The target is the RelE-like HigB toxin of a type II HigAB toxin-antitoxin system from Gammaproteobacteria.

Target sequence: MKVVATHRLAEAKEKFPASKTALDGWFRIMNFTDFPSELALRQSFAEMRNSGNEYWFLVPGTTLLLKAMINFKAQVAMVKDIRPGVL

Starting nanobody, numbered sequentially along the chain: QVQLQESGGGLVQAGGSLRLSCAASGSRLKDLAVGWYRQAPGKQRELVAVIFRDFKFYADSVKGRFTISRDNAKNTVYLQMDSLRPEDTAVYYCNAEYTYRPGGFYWGQGTQVTVSS

Modelled complex:
């Protein structure tokens, strides 16, 4: 899947430097893996939820929630927000 | 290195239309994710629309009024803004990014859109 609006990832890594490696890990998995469905995503991301096309990921090993809009047909994940939170 | 030039901003009455252009040099926009963002005075920059290949996204506040498109021959992305409202008043920024590497994104300088009632 292709991750877009990645300037939000860059900003989050500056705001939360201790989470930089974890955020890069999320990007690497999402950007270089094909996810044909929500079920396929759940096989790679244990701590996620969704409402419609909007997805929330607890970034592993952090307190950060990453909100993305996901279009499976286009294989695009658009980063919408990254902030501390819980699922 | 990508350089972006926004144009087409200006003053328009409510209900009017404008077309913003984001022309690029240094890379082909067809291979990039291109977004329009806006910042009103005293507010944070917000996403308006994104285009990447066949993917398009619109913020809820502009759905049905704004249309993002790309002309590959002109290496330009457009934002057609119809039924403009005073709350659409902002500086509009173009952003282009490579999807294969972190930190490969570029901003234009912005173009002012002012919608009078």
């Amino acid at each position: 899947m292709k991750v877009v609006a990645t300037h939000r990832l860059a900003e989050a890594k500056e705001k939360f430097p201790a989470s930089k490696t974890a955020l890069d890990g999320w990007f690497r998995i999402m950007n270089f893996t094909d996810f044909p469905s929500e079920l396929a995503l759940r096989q790679s991301f244990a701590e996620m939820r969704n409402s419609g096309n909007e997805y929330w990921f607890l970034v592993p090993g952090t307190t950060l929630l990453l909100k993305a809009m996901i279009n499976f047909k286009a294989q695009v994940a658009m980063v919408k927000d990254i902030r501390p939170g819980v699922l | 290195q990508v350089q972006l030039q926004e144009s087409g901003g200006g003053l328009v009455q409510a209900g009017g239309s404008l077309r913003l252009s984001c022309a690029a040099s240094g890379s082909r926009l067809k291979d990039l994710a291109v977004g329009w963002y806006r910042q009103a005075p005293g507010k944070q920059r917000e996403l308006v629309a994104v285009i990447f290949r066949d993917f398009k996204f619109y913020a809820d506040s502009v759905k049905g009024r704004f249309t993002i498109s790309r002309d590959n021959a002109k290496n330009t992305v457009y934002l057609q803004m119809d039924s403009l409202r005073p709350e659409d008043t902002a500086v509009y920024y173009c952003n282009a990014e490579y999807t294969y590497r972190p930190g490969g994104f570029y901003w234009g300088q912005g173009t002012q859109v002012t919608v009078s009632s």

All structures and effects on binding here are computed, and none has been measured.

The first variant changes Phe105 to Ser in the nanobody's CDR3, and it ranks about level with the start. The phenyl ring lies against target His7 and Ala10, whereas the small serine finds no lasting partner. That ring contact appears dispensable when everything else is intact. The starting sequence remains the working design.

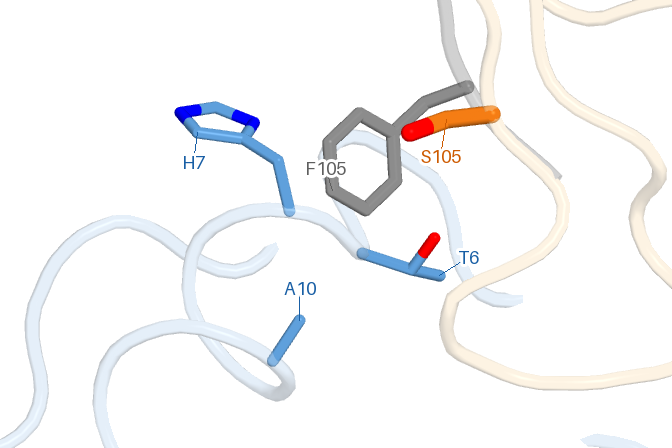
Phe105 to Ser beside target Thr6, His7 and Ala10, with the old side chain in gray, the new one in orange and target residues in blue. Throughout, dashed lines are the polar contacts of just the one model drawn; a bond that most other predictions lack is treated as absent in the text.

Phe55 to Tyr in CDR2, with Glu97 to Ile and Phe105 to Val in CDR3, gives a far poorer predicted binder, with no reliable placement on the target. In the working design, Phe55 covers target Met69, Asn71, Ala74 and Val76, while Glu97 hydrogen-bonds to target Thr6 and the backbone of Ala5 and Thr6. Isoleucine's side chain cannot make those bonds, a plausible cost, though the mutations cannot be judged separately.

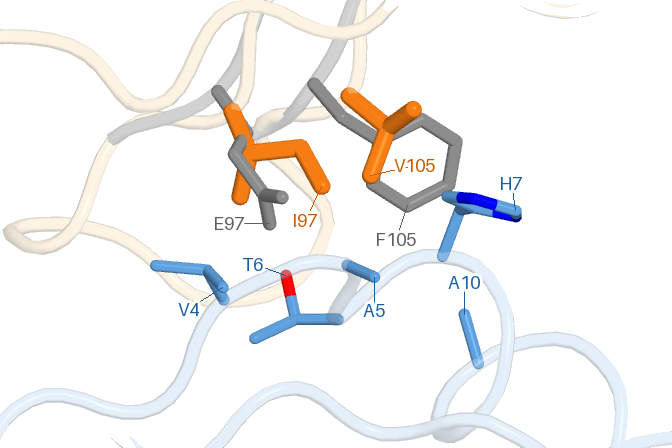
Glu97 to Ile and Phe105 to Val, laid onto the working design's pose near target Val4 to His7 and Ala10.

With Phe52 to Met in CDR2 and Phe105 to His, the nanobody ranks far lower, and its binding geometry is uncertain. Phe52 normally rests on target Lys2 and Val76. Since position 105 tolerates serine, suspicion falls on the flexible methionine replacing a flat ring, but histidine may carry its own penalty.

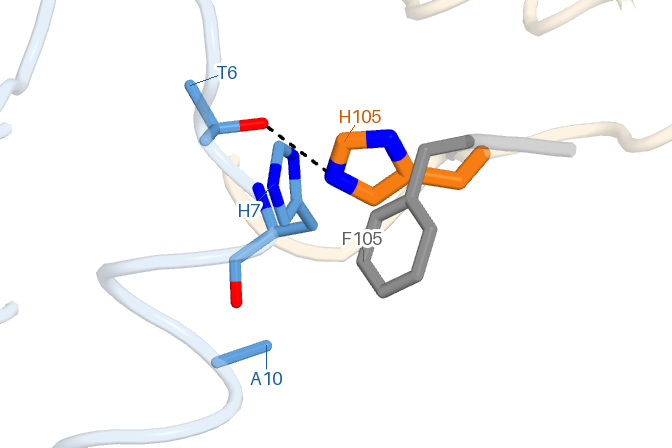
Phe105 to His near target Thr6, His7 and Ala10.

Pairing Val50 to Ile in CDR2 with Glu97 to Leu is predicted to destabilize the complex greatly. No dependable bound structure emerges. Val50 only grazes target Meth78's side of the interface, while Glu97 supplies hydrogen bonds that leucine cannot. Losing them is the likelier cause, although crowding by the larger isoleucine is not excluded.

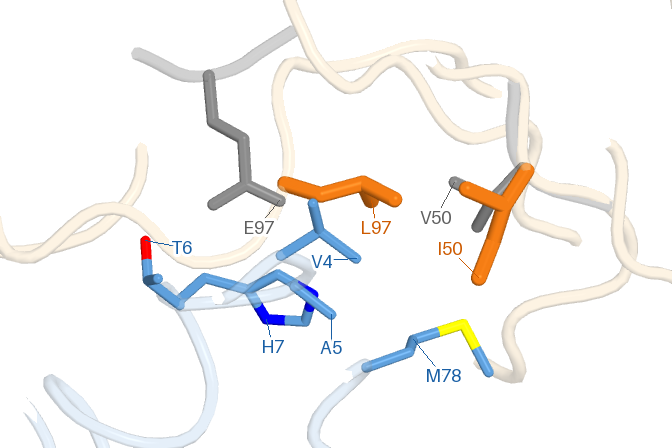
Glu97 to Leu and Val50 to Ile, overlaid on the working design's pose with target Val4 to His7 and Met78.

Gly103 to Asp, alone in CDR3, makes a better predicted binder. Neither residue holds a persistent contact with the target, so direct contacts do not explain the gain. Aspartate might restrict the loop's flexibility or act through its charge at a distance. Asp103 is carried into the working design.

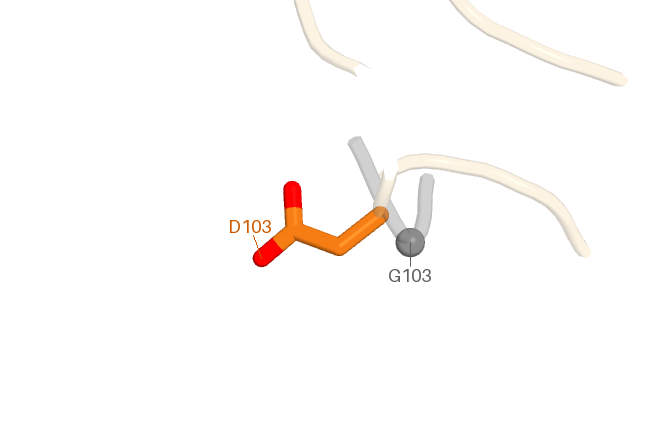
Gly103 to Asp, with no target residue near enough to be drawn.

The next variant combines Thr99 to Val and Phe105 to Ser, both in CDR3, and ranks far lower. Valine keeps threonine's contact with target Lys2 and its backbone hydrogen bond to target Asn31. Serine merely brushes target His7, where Phe105 now spans Thr6, His7 and Ala10. Binder Glu97 also gains a hydrogen bond to the target's His7 backbone and loses touch with Val4. Because Ser105 alone is neutral in the starting design, the missing threonine hydroxyl or the combination may be responsible.

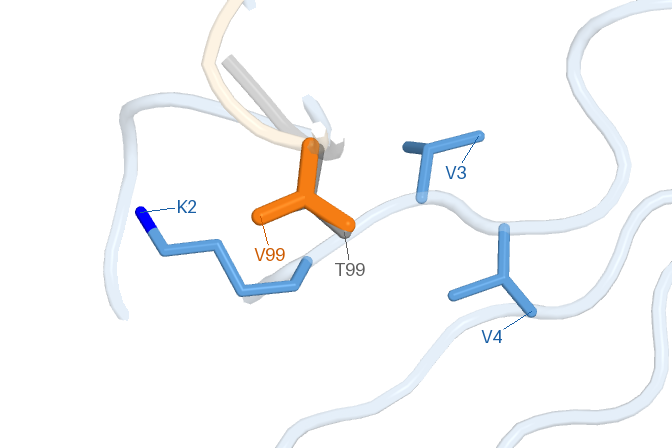
Thr99 to Val beside target Lys2, Val3 and Val4.

Ala33 to Leu in CDR1, together with Phe55 to Leu and Phe57 to Val in CDR2, yields a much poorer predicted binder that cannot be placed with confidence. In the working design, Ala33 meets target Val4, and the two rings cover a largely hydrophobic strand surface that includes target Met69, Val76 and Met78. Smaller aliphatic side chains may cover it poorly, though Leu33 could also contribute.

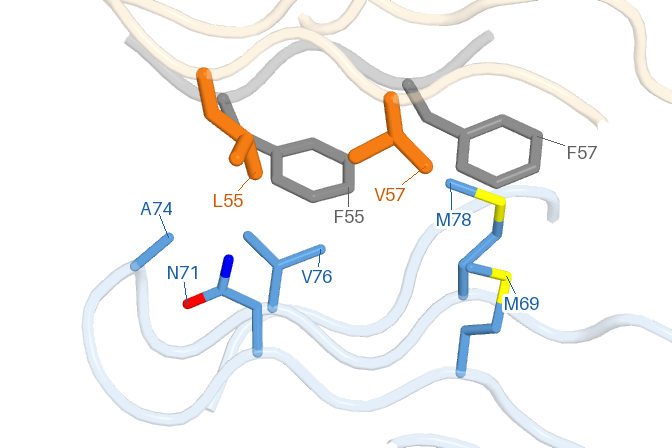
Phe55 to Leu and Phe57 to Val with target Met69, Asn71, Ala74, Val76 and Met78.

Changing only Phe52 to Tyr leaves the ranking essentially unchanged. Tyrosine retains the contacts with target Lys2 and Val76 but lacks the one that phenylalanine now makes with Val4. The site seems to accept an added hydroxyl without rewarding it, and the working design keeps Phe52.

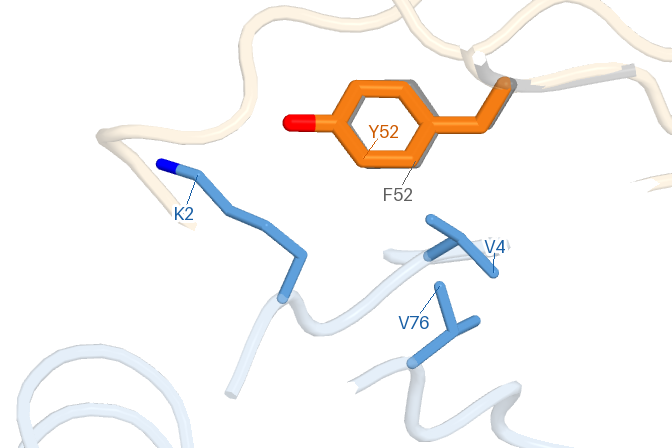
Phe52 to Tyr near target Lys2, Val4 and Val76.

When Phe52 to Tyr is joined by Phe57 to Leu, the variant ranks far lower and has no well-defined position on the target. Tyrosine alone is neutral in this same background, which points to Leu57 or its pairing with tyrosine. Phe57 lies against target Met78, and an aromatic face probably suits that methionine better than a branched side chain does.

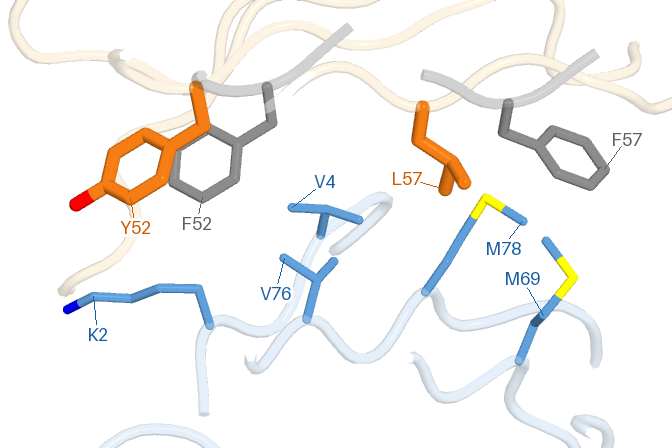
Phe52 to Tyr and Phe57 to Leu with target Lys2, Val4, Met69, Val76 and Met78.

Pro102 to Leu in CDR3 makes no appreciable difference to predicted binding. Proline touches target Phe27, and leucine extends this to Thr6 and Leu9 on the target's helices. The wider contact brings no evident benefit, so the mutation is not kept.

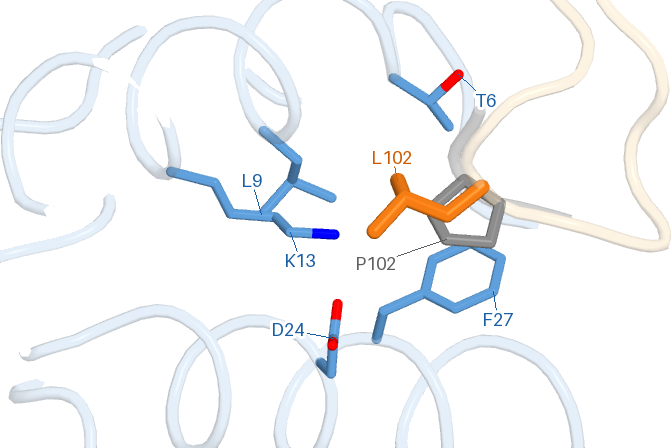
Pro102 to Leu among target Thr6, Leu9, Lys13, Asp24 and Phe27.

At the same position, Pro102 to Met ranks about even with the working design. Methionine reaches target Leu9, Lys13, Asp24 and Phe27. Part of that surface is charged, which may be why a longer nonpolar side chain earns nothing there. Proline stays.

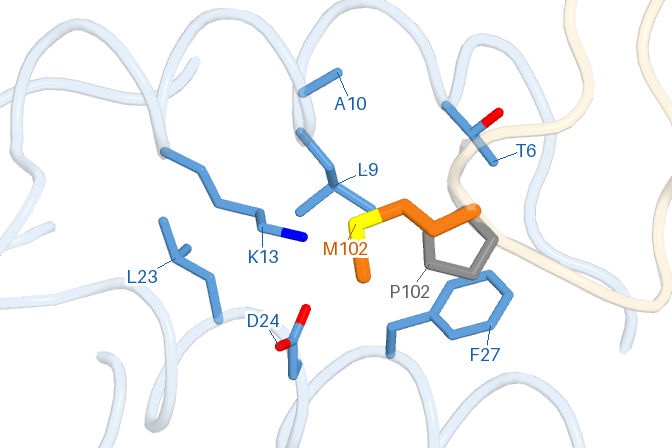
Pro102 to Met with target residues including Leu9, Lys13, Asp24 and Phe27.

A variant carrying Ala33 to Ile, Phe52 to Tyr and, in CDR3, Tyr100 to Glu is predicted to stabilize the complex. Ile33 keeps the contact with target Val4, which binder Val50 now also meets. Tyr52 retains only target Lys2, and binder Phe55 loses target Met69. Glu100, like the tyrosine before it, skims target Phe27, Asn31 and Phe32, but also approaches Lys2. Snugger packing around Val4 and attraction to the lysine are both plausible, though neither is isolated. All three mutations enter the working design.

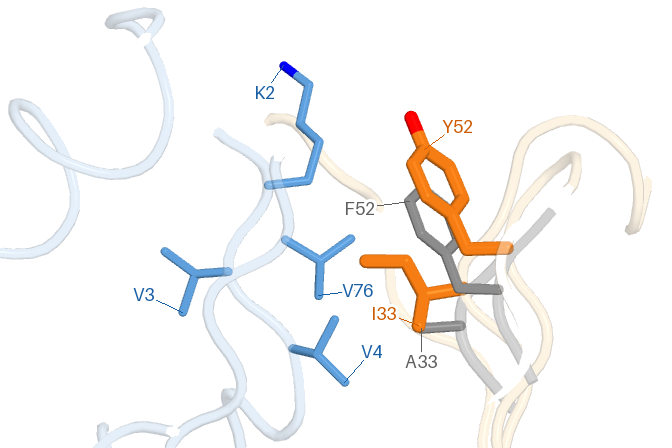
Phe52 to Tyr and Ala33 to Ile beside target Lys2, Val3, Val4 and Val76.

Tyr52 to Trp, Glu97 to Met and Phe105 to Tyr together produce a far poorer predicted binder, without a trustworthy bound arrangement. Methionine cannot reproduce glutamate's hydrogen bonds to target Ala5 and Thr6, in keeping with the other nonpolar replacements at 97. The bulkier rings, next to target Lys2 and His7 respectively, may add to the cost.

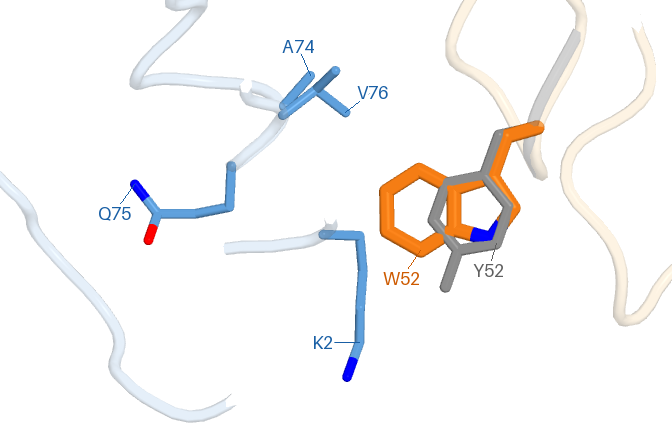
Tyr52 to Trp, laid onto the working design's pose near target Lys2, Ala74, Gln75 and Val76.

Val50 to Trp with Phe105 to Tyr ranks lower than the working design. Tyr105 preserves the contacts with target Thr6, His7 and Ala10. Trp50 keeps target Val4 and reaches Val76, while binder Phe55 loses both Val76 and Asn71 of the target. The large indole may be displacing a useful neighbor, although the tyrosine's share is unknown.

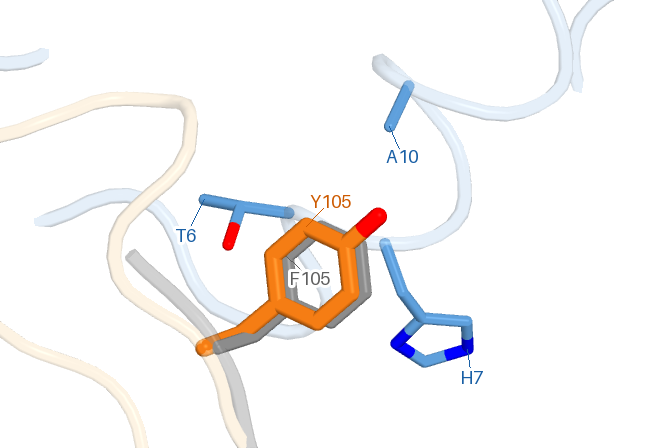
Phe105 to Tyr beside target Thr6, His7 and Ala10.

On its own, Tyr52 to Asp is predicted to destabilize the complex severely, leaving the nanobody's placement unresolved. The tyrosine lies against target Lys2, and offering that lysine an opposite charge does not compensate for removing the ring. Position 52 probably needs a broad packing surface, which a short, strongly hydrated carboxylate lacks.

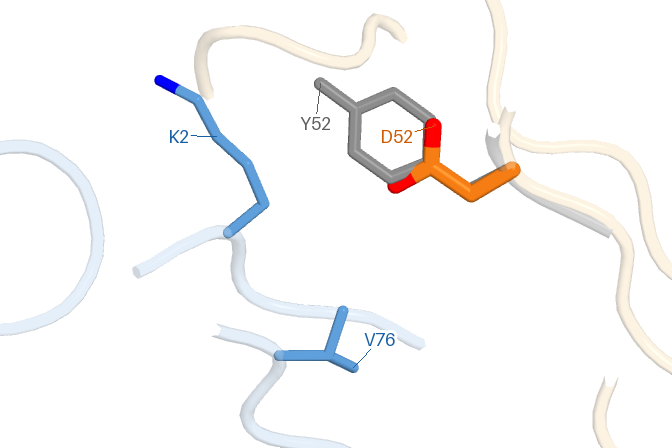
Tyr52 to Asp, overlaid on the working design's pose with target Lys2 and Val76.

Combining Phe57 to Gln, Thr99 to Asn and Pro102 to Met gives a variant that ranks far lower. Gln57 still meets target Met69 and Met78, as the ring does, but presents a polar amide to them. Asn99 keeps the backbone bond to target Asn31 and loses Lys2. Met102 touches target Asp24 as well as Phe27, and binder Phe105 loses target Thr6. Given methionine's earlier neutrality, positions 57 and 99 are the likelier sources of the drop.

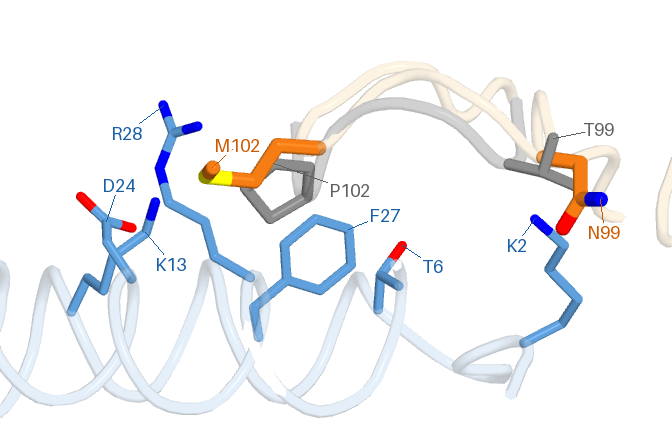
Pro102 to Met and Thr99 to Asn with target Lys2, Thr6, Lys13, Asp24, Phe27 and Arg28.

Tyr52 to Phe with Pro102 to Asp is a better predicted binder. The restored phenylalanine keeps target Lys2, and binder Phe55 regains target Met69. Asp102 retains target Phe27, adds Thr6 and forms a salt bridge with Lys13, despite sitting near the like charge of target Asp24. That bridge, unavailable to leucine or methionine, is an attractive explanation, but aspartate is not tested alone. Both mutations join the working design.

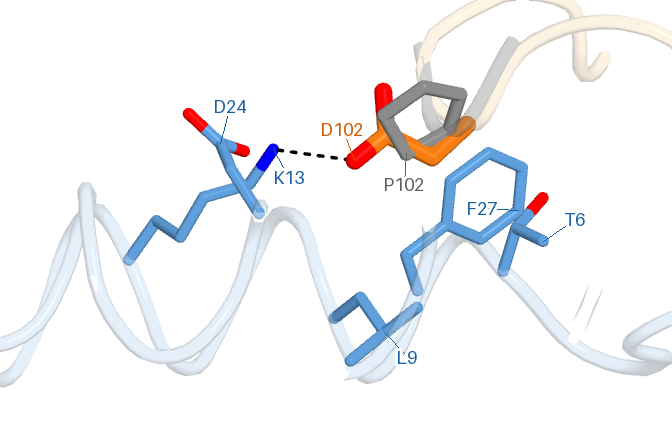
Pro102 to Asp among target Thr6, Leu9, Lys13, Asp24 and Phe27.

The single mutation Thr99 to Leu ranks far lower, and no convincing complex is obtained. Threonine sits against target Lys2 and makes a backbone hydrogen bond to target Asn31. Leucine could in principle keep a backbone bond, so the side chain itself seems important. Along with the valine and asparagine variants, this suggests a need for both threonine's compact shape and its hydroxyl.

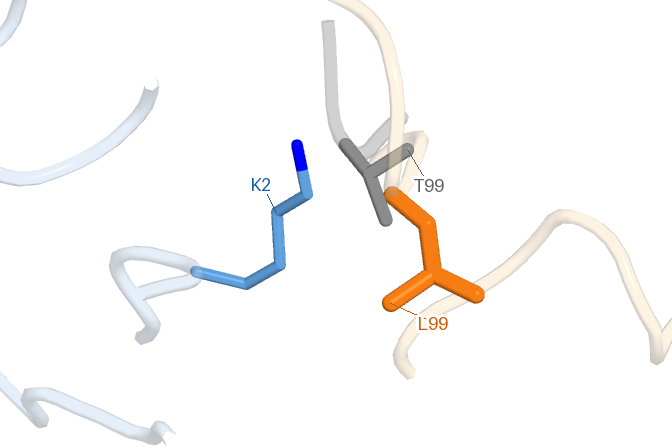
Thr99 to Leu, laid onto the working design's pose beside target Lys2.

Phe55 to Leu with Asp102 to Glu is predicted to destabilize the complex greatly, and the binding mode becomes uncertain. Leucine removes the ring covering target Met69, Asn71, Ala74 and Val76, while glutamate lengthens the acidic side chain near target Lys13 and Asp24. Either could be costly, although both variants containing Leu55 fare badly.

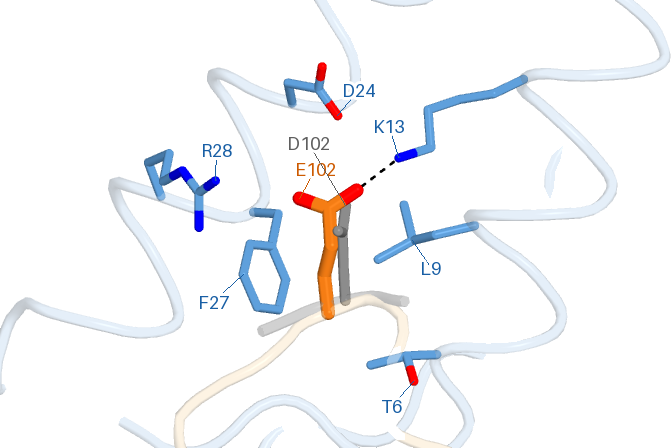
Asp102 to Glu with target Thr6, Leu9, Lys13, Asp24, Phe27 and Arg28.

The best design overall carries Ala33 to Ile, Tyr100 to Glu, Pro102 to Asp and Gly103 to Asp. It ranks far higher than the start, and its interface is predicted with confidence.

Final sequence: QVQLQESGGGLVQAGGSLRLSCAASGSRLKDLIVGWYRQAPGKQRELVAVIFRDFKFYADSVKGRFTISRDNAKNTVYLQMDSLRPEDTAVYYCNAEYTERDDGFYWGQGTQVTVSS

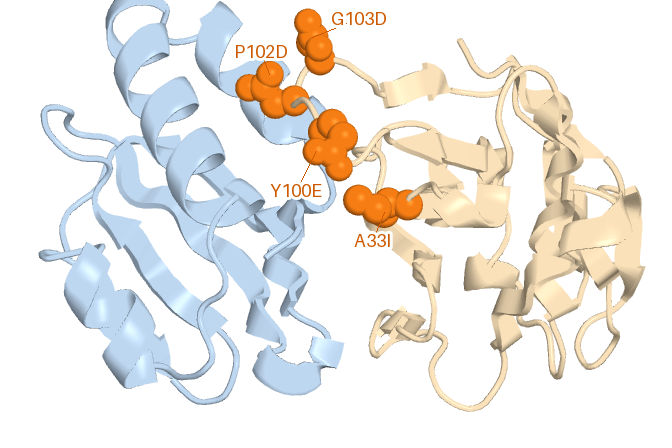
The whole final complex, with the target in pale blue, the binder in pale orange and side chains that differ from the start as orange spheres.

Against this target, the predictions favor a binder that covers the strands with hydrophobic side chains. Binder Phe55 and Phe57, helped by framework Leu47, cover the target surface around Met69, Val76 and Met78, while binder Ile33 and Val50 meet target Val4. Position 52 does best with phenylalanine or tyrosine against target Lys2. Binder Tyr37, Phe105 and Trp107 gather around target His7, although the ring at 105 is dispensable in the starting design.

In CDR3, the predictions favor well-placed polar and acidic residues: Glu97 for hydrogen bonds to target Ala5 and Thr6, Thr99 beside target Lys2 and Asn31, and Glu100 and Asp102 for the salt bridges that the final model shows with target Lys2 and Lys13, respectively. Asp103 helps without a lasting contact and is the only gain traced to a single mutation.

The clearest things to avoid are aspartate at 52 and leucine at 99. Combined mutations also argue against nonpolar residues at 97, loss of the rings at 55 or 57, and tryptophan at 50. Simply enlarging the nonpolar contact at 102 does not improve predicted binding.